A phenylalanine on a helix of the target, the ribonuclease P protein component from Chloroflexota, joins strand isoleucines to form a nonpolar patch in a site rich in arginine and lysine. All structures and binding effects described here are computed rather than measured.

Target sequence: MLRLTSAADFERVQREGRSHAHPLVVLIACRRSAGPREQDVPAFGPPTRCGFAAGKSVGTAVARNRAKRLLREAVRKRAPQLASGWDLIFIARAPLAKVKLGQAQQAVDNLLRRTNVVSSDETGRTDRL

Starting minibinder, 64 residues: MREELKKLIRQFEEVAKERPNGPGYINGRKAARVIADPNASDEEFEDAIATLEFFVFFDTLDFD

Predicted starting complex, target first:
Amino acid sequence: MLRLTSAADFERVQREGRSHAHPLVVLIACRRSAGPREQDVPAFGPPTRCGFAAGKSVGTAVARNRAKRLLREAVRKRAPQLASGWDLIFIARAPLAKVKLGQAQQAVDNLLRRTNVVSSDETGRTDRL
Amino acid sequence: MREELKKLIRQFEEVAKERPNGPGYINGRKAARVIADPNASDEEFEDAIATLEFFVFFDTLDFD
Repeated sequence: MLRLTSAADFERVQREGRSHAHPLVVLIACRRSAGPREQDVPAFGPPTRCGFAAGKSVGTAVARNRAKRLLREAVRKRAPQLASGWDLIFIARAPLAKVKLGQAQQAVDNLLRRTNVVSSDETGRTDRL
Repeated sequence: MREELKKLIRQFEEVAKERPNGPGYINGRKAARVIADPNASDEEFEDAIATLEFFVFFDTLDFD
């Protein structure tokens, strides 16, 4: 799973990204272009990058770190299904501090389905007609 | 719930006043308009609240 870690990239996602809310997690999704130094980018776009954050409302530094770890694990389990070409930020909300991995996984899955960040081969449903 | 939303809007206005051209300002203004729109869907409304929170609290987020 490729990580989004640079402050400049977080600011670009703030400027250009779209927010998708779940009671436990916010997903900010932004289309990604290859960086100036990236080479051999596939025709379907550069690899998706994932960033993780926790709001202060989550609690102490220990609680925030646990919440970020839950999100990383939940997203890692879905990384093979992520479409190319995204910068994603997953932000823990206060209730996430009190859940286990299973609930965090359900929240991530909900957001990924709503945003079409999951590979189109898995949707199976198209209403183009 | 309604009082918490009014507080969030005031916080957005305070941050926007201090950083009128900062990252996310345009998205924050669009989100504020959605919150005032009686025709917005529940999903649009909740996404707009999340957009305001991201703008207001961006500098306090604990990034991994």

That phenylalanine is target Phe10. The binder's third helix lays Phe54 and Phe58 across the patch, and its tail adds Leu61 and Phe63. Binder Asp62 forms salt bridges with target Arg64 and Lys68, and binder Asp64 with target Arg3 and Arg72. Each step mutates the running best, initially this starting binder.

## Step 1: Leu61Arg

With Leu61Arg, the binder is expected to bind far less tightly. The tail leucine rests against target Ile91, whereas the mutant cannot be placed reliably. A charged group probably suits that nonpolar surface poorly, especially in so basic a site.

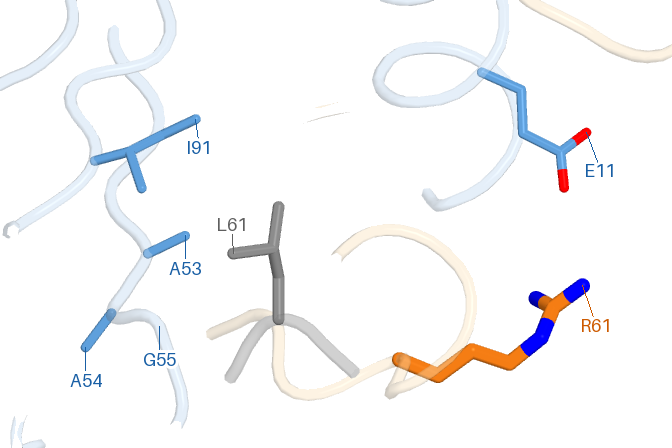
Leu61Arg is overlaid on the earlier pose near target Ala53 and Ile91, with the old side chain gray, the new one orange and target residues blue. These views use one predicted model apiece and draw its polar contacts as dashes; only those that persist from model to model count as bonds in the text.

## Step 2: Phe58Asn

For Phe58Asn, the predicted effect on binding is strongly unfavorable. From the third helix, the ring covers target Phe10, Glu11 and Gln14; with asparagine, no convincing complex emerges. A small polar amide presumably cannot replace that broad nonpolar face.

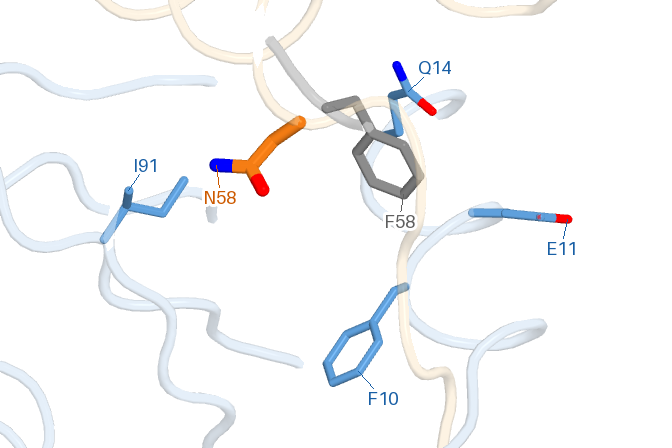
Phe58Asn is overlaid on the earlier pose near target Phe10, Glu11 and Gln14.

## Step 3: Phe63Gly

The Phe63Gly binder is predicted to bind far less avidly than the running best. This tail ring nestles against target Phe10, Ala53 and Ile89, and without it the binder's placement is uncertain. Glycine likely both empties the spot and loosens the tail.

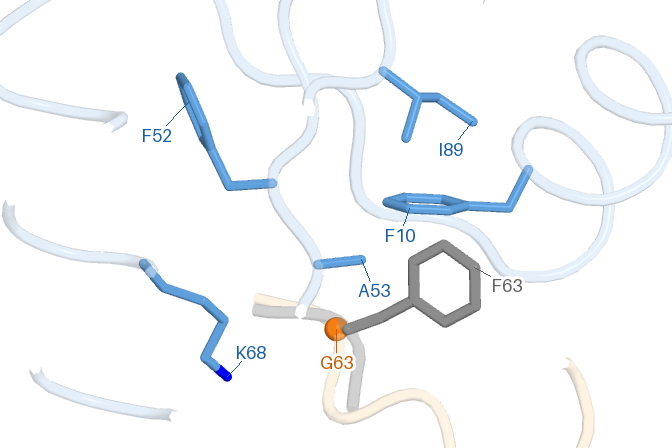
Phe63Gly is shown with target Phe10, Ala53 and Ile89.

## Step 4: Tyr25Arg, Ala32Leu, Thr60Glu

Following Tyr25Arg, Ala32Leu and Thr60Glu, computed affinity increases, and all three are carried forward. Binder positions 25 and 32, in the second helix, have no lasting target contact before or after. Binder Thr60 lies against target Lys56, which the glutamate only grazes. A negative charge may suit that neighborhood, but the contacts do not explain the gain, and no single mutation can take the credit.

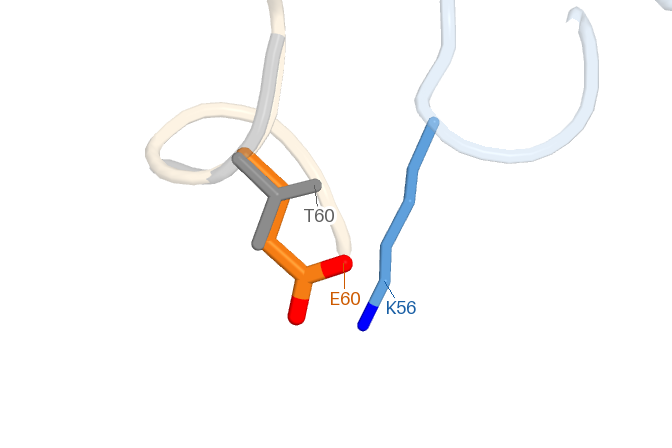
Thr60Glu is shown with target Lys56.

## Step 5: Pro23Glu, Phe54Leu, Phe55Tyr

Upon Pro23Glu, Phe54Leu and Phe55Tyr, the complex is predicted to form far less readily. The loop proline meets target Glu11, Gln14 and Arg15; glutamate keeps only Arg15. Binder Leu54 retains target Ile28 and Ile91 but loses Gln14, which either ring at binder position 55 merely brushes. Binder Phe58 gains contact with target Glu11, while binder Thr51 loses its hydrogen bond to target Ser19. Thinner packing around target Gln14 may contribute.

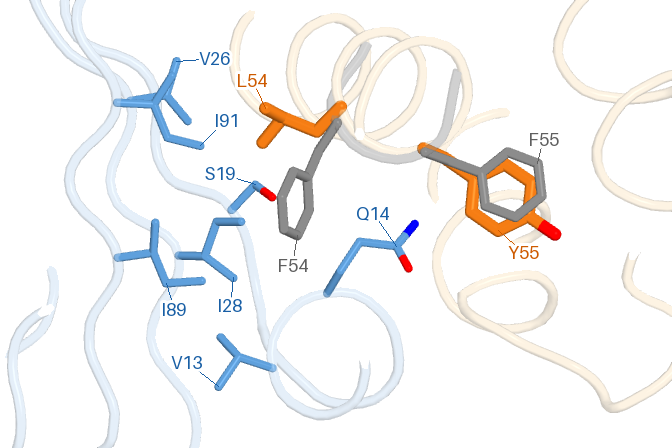
Phe54Leu and Phe55Tyr are shown with target Gln14, Ile28 and Ile91.

## Step 6: Glu43Trp, Phe63Leu, Asp64Tyr

With Glu43Trp, Phe63Leu and Asp64Tyr, binding is expected to be much weaker. Beforehand, binder Glu43 leans on target Arg114, binder Phe63 sits against target Phe10, and binder Asp64 pairs with target Arg3 and Arg72. The mutant has no dependable docking. Removing acids beside arginines and shrinking the tail's nonpolar anchor could each be costly.

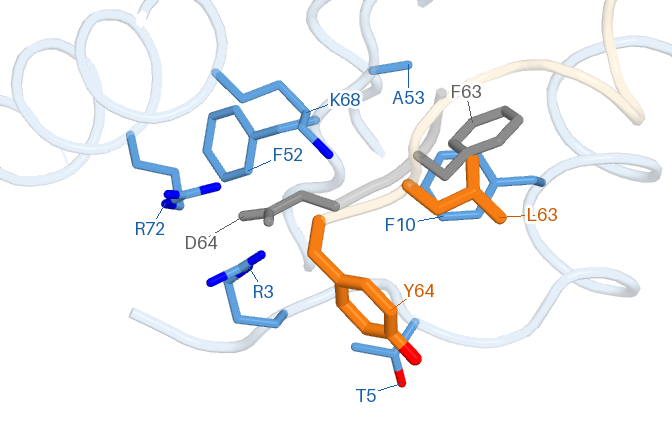
Asp64Tyr and Phe63Leu are shown with target Arg3, Phe10 and Arg72.

## Step 7: Phe58His

For Phe58His, the prediction is strongly unfavorable. Histidine stays against target Gln14 but loses target Phe10. Together with the asparagine result, this suggests that the position needs a nonpolar ring able to reach that phenylalanine.

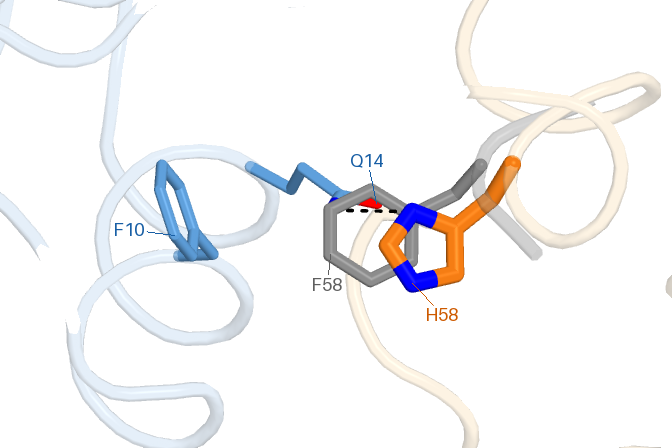
Phe58His is shown with target Phe10 and Gln14.

## Step 8: Gly24Tyr, Phe54Leu, Phe63Met

The binder with Gly24Tyr, Phe54Leu and Phe63Met is predicted to bind far less avidly. The loop glycine skims target Gln14 and Arg15, while the two rings cover much of the nonpolar patch. Aliphatic replacements may fit it poorly, but the mutant's position is too uncertain to assign new contacts.

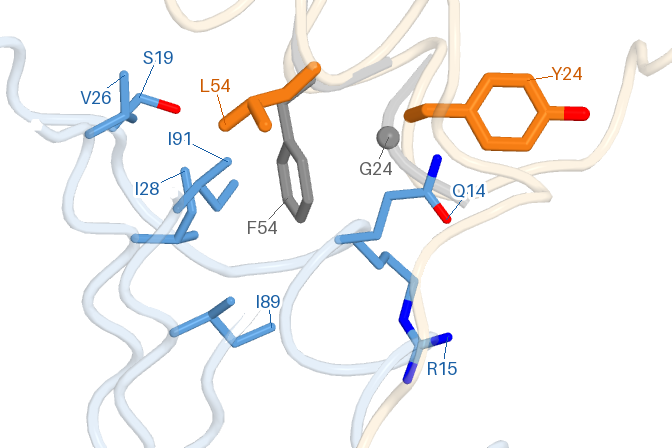
Phe54Leu and Gly24Tyr are overlaid on the earlier pose near target Gln14, Arg15 and Ile28.

## Step 9: Gly24Trp

Following Gly24Trp, computed affinity decreases. Tryptophan lies against target Arg15, which glycine scarcely reaches, and binder Glu60 settles onto target Lys56, but binder Pro23 loses target Glu11. The added bulk may disturb a loop shape that glycine allows.

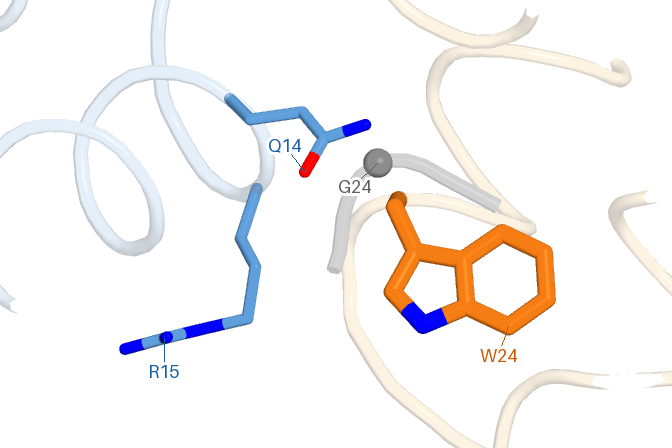
Gly24Trp is shown with target Gln14 and Arg15.

## Step 10: Thr51Val

Upon Thr51Val, the modelled complex forms far less readily. Valine is about the size of this third-helix threonine but lacks the hydroxyl, and the hydrogen bond to target Ser19 disappears. Binder Pro23, Asn27 and Asp47 also lose contacts with target Glu11, the Arg15 backbone and His20, respectively. The hydroxyl seems to help hold the binder in register.

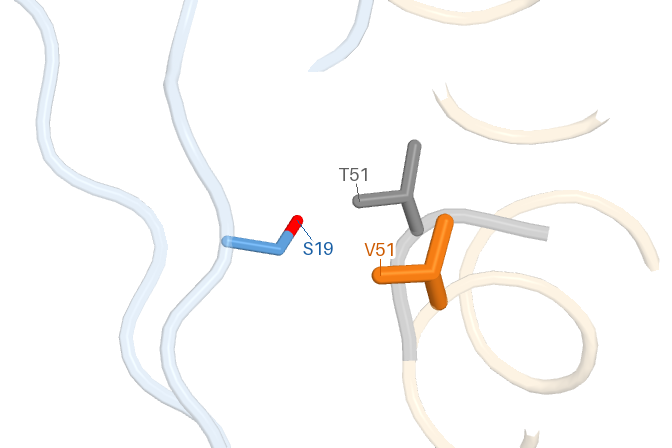
Thr51Val is shown with target Ser19.

## Step 11: Phe55Leu

With Phe55Leu, the binder is expected to bind more tightly, and the mutation joins the running best. Both side chains at this third-helix position only brush target Gln14, so the contacts do not explain the gain. Leucine may simply fit better within the binder.

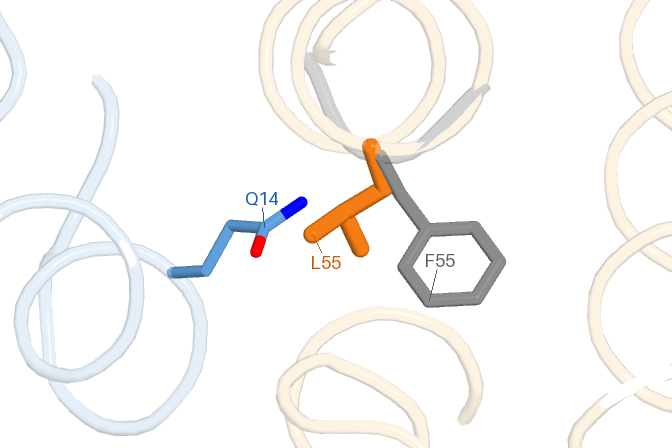
Phe55Leu is shown with target Gln14.

## Step 12: Glu43Tyr, Glu53Gln, Phe54Ser

For Glu43Tyr, Glu53Gln and Phe54Ser, the predicted effect is strongly unfavorable. The third helix gives up the glutamates' salt bridges to target Arg114 and Arg93. Binder Ser54 makes a backbone hydrogen bond with target Gln14 but leaves target Ile28 and Ile91. Binder Phe58 gains target Glu11, while binder Pro23 slips off target Gln14. Lost charge pairing and lost packing may both matter.

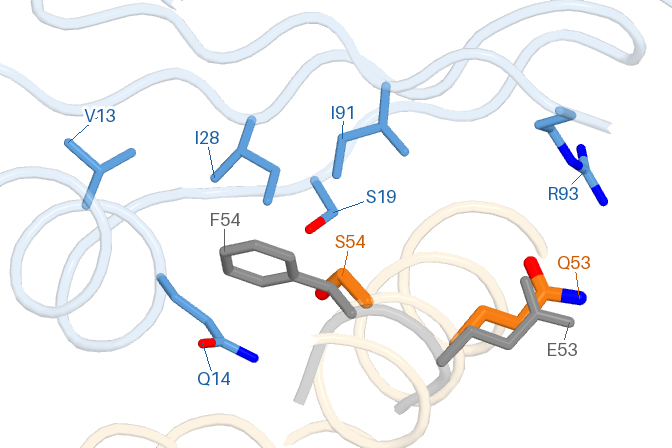
Phe54Ser and Glu53Gln are shown with target Gln14, Ile28, Ile91 and Arg93.

## Step 13: Arg29Leu

The Arg29Leu binder is predicted to bind about as avidly as the running best, and the mutation is not kept. Neither side chain at this second-helix position engages the target consistently, which probably accounts for the tolerance.

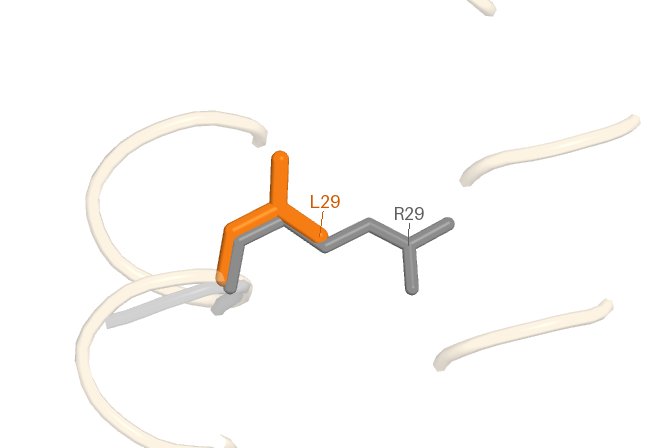
Arg29Leu is shown with no target residue near enough to draw.

## Step 14: Phe54Leu

Following Phe54Leu alone, computed affinity falls sharply. Leucine again keeps target Ile28 and Ile91 but loses Gln14. Binder Pro23 also comes off that glutamine, and binder Thr51 loses its bond to target Ser19. The ring apparently spans the target's helix and strands as smaller side chains cannot. This mutation could account for steps 5 and 8, though that does not clear its companions.

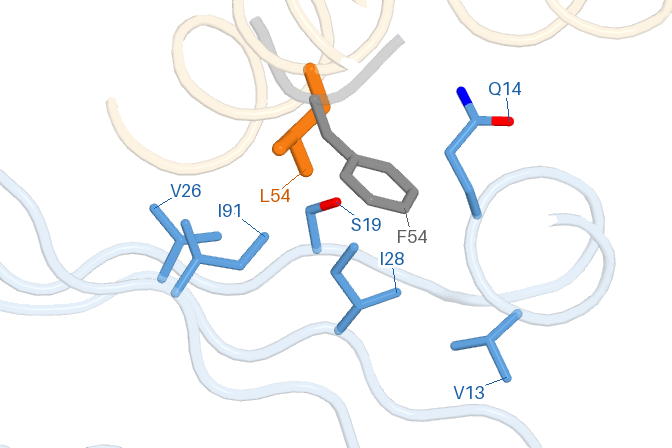
Phe54Leu is shown with target Gln14, Ser19, Ile28 and Ile91.

## Step 15: Thr51Lys

Upon Thr51Lys, the complex is predicted to form far less readily. Threonine hydrogen-bonds to target Ser19, while the lysine variant finds no trustworthy placement. With valine also disfavored, the spot appears to need a short side chain that can hydrogen-bond.

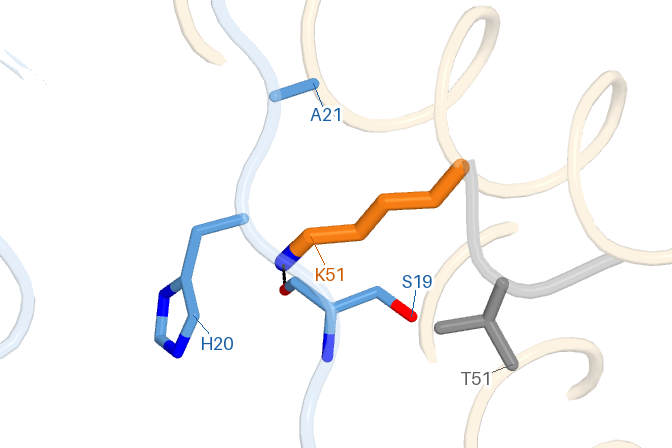
Thr51Lys is shown with target Ser19, His20 and Ala21.

## Step 16: Glu46Val, Glu53Lys, Phe58Trp

With Glu46Val, Glu53Lys and Phe58Trp, much weaker binding is expected. Binder position 46 grazes target Ala21 either way. Tryptophan keeps target Phe10 and Gln14 and hydrogen-bonds to the latter, whose backbone also gains a bond from binder Asn27. Lysine, however, replaces the salt bridge to target Arg93 with a nearby like charge. Repulsion is a plausible cause, though it is not isolated here.

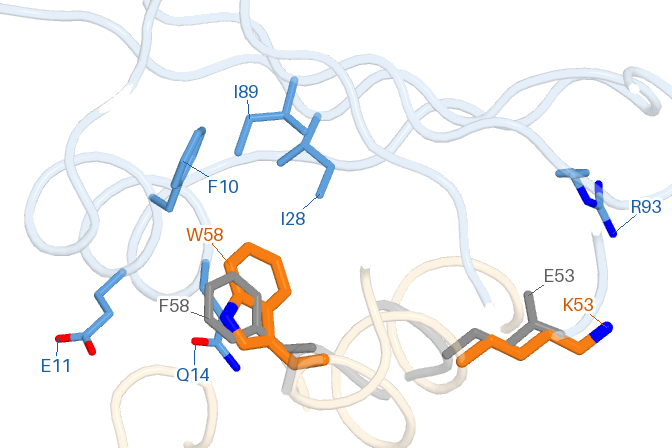
Phe58Trp and Glu53Lys are shown with target Phe10, Gln14 and Arg93.

## Step 17: Pro23Ser, Gly24Arg, Phe58Asn

For Pro23Ser, Gly24Arg and Phe58Asn, the prediction is strongly unfavorable. In the running best, the proline rests on target Gln14 and shares a backbone hydrogen bond with target Arg15, the glycine skims Gln14, and the ring covers target Phe10 and Gln14. The mutant's binding mode is unresolved. Phe58Asn was very costly alone, so the loop mutations cannot be judged.

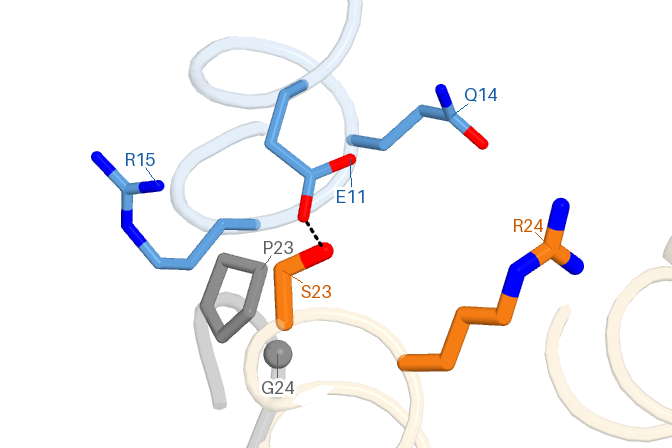
Pro23Ser and Gly24Arg are shown with target Glu11, Gln14 and Arg15.

## Step 18: Pro23Leu, Gly24Gln, Phe63Trp

The binder with Pro23Leu, Gly24Gln and Phe63Trp is predicted to bind far less avidly. Leucine trades the proline's contacts for packing against target Arg15, and the new glutamine hydrogen-bonds to target Gln14. Tryptophan keeps target Phe10, Ala53 and Ile89, and binder Leu61 gains target Ala53. These contacts hardly explain so large a drop; strain in the loop or crowding at the tail is possible.

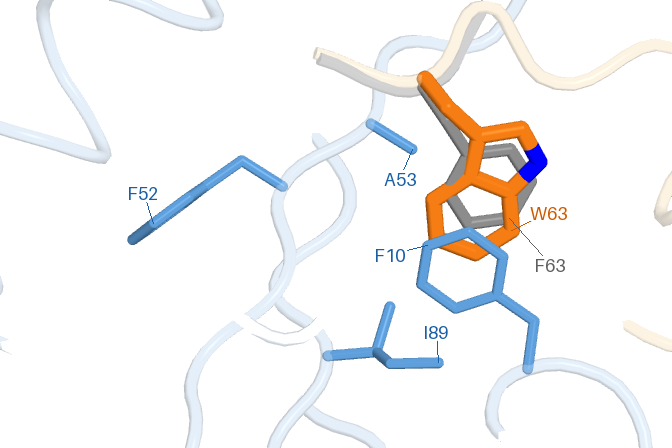
Phe63Trp is shown with target Phe10, Ala53 and Ile89.

## Step 19: Glu14Lys, Pro23Ser, Leu61Met

Following Glu14Lys, Pro23Ser and Leu61Met, computed affinity decreases. Binder position 14, in the first helix, has no lasting target contact either way, and methionine preserves the packing against target Ile91. Serine loses the proline's hold on target Gln14 and only brushes Arg15, while binder Glu53 loses its salt bridge to target Arg93. Either loss may contribute.

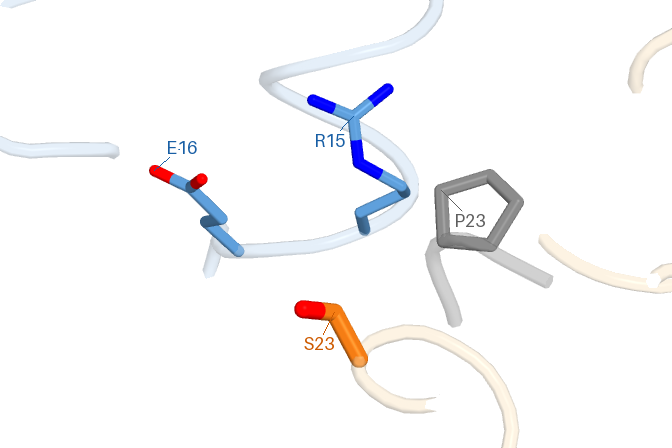
Pro23Ser is shown near target Arg15 and Glu16, with the old binder overlaid on the new pose.

## The resulting design

The overall best comes from step 11 and carries Tyr25Arg, Ala32Leu, Phe55Leu and Thr60Glu. It is predicted to bind far better than the start, with a confidently modelled interface in which binder Glu60 lies against target Lys56.

Final sequence: MREELKKLIRQFEEVAKERPNGPGRINGRKALRVIADPNASDEEFEDAIATLEFLVFFDELDFD

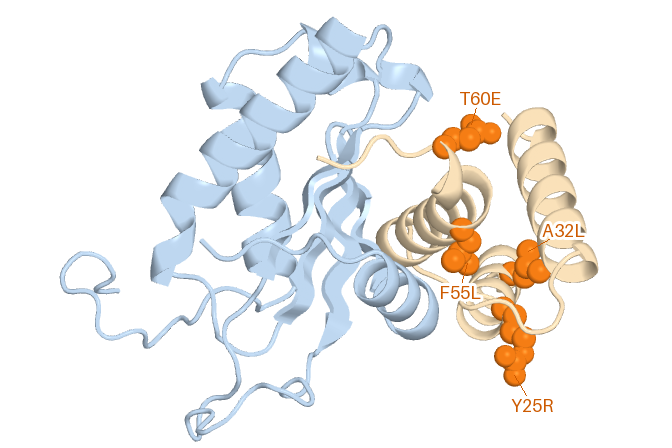
The final complex is shown with the target pale blue, the binder pale orange and side chains that differ from the start as orange spheres.

## What this target wants

The predictions favor phenylalanines at binder positions 54, 58 and 63, with a nonpolar residue such as leucine at 61, covering target Phe10, Gln14 and the strand isoleucines. They also favor binder Thr51, whose hydroxyl meets target Ser19, and glycine over a bulky ring at binder position 24. Single mutations support each of these preferences.

The modelled interface also pairs binder Glu43 and Asp47 with target Arg114, binder Glu53 with target Arg93, and binder Asp62 and Asp64 with the basic residues around the tail. The case for these acids, and for binder Pro23, is less direct, resting on contacts or combined mutations.

The predictions argue against shrinking the central rings, removing the hydroxyl at binder position 51, or putting a positive charge at 51, 61 and probably 53. They favor keeping those anchors and varying positions at the edge of the interface or away from it, where the computed gains arise.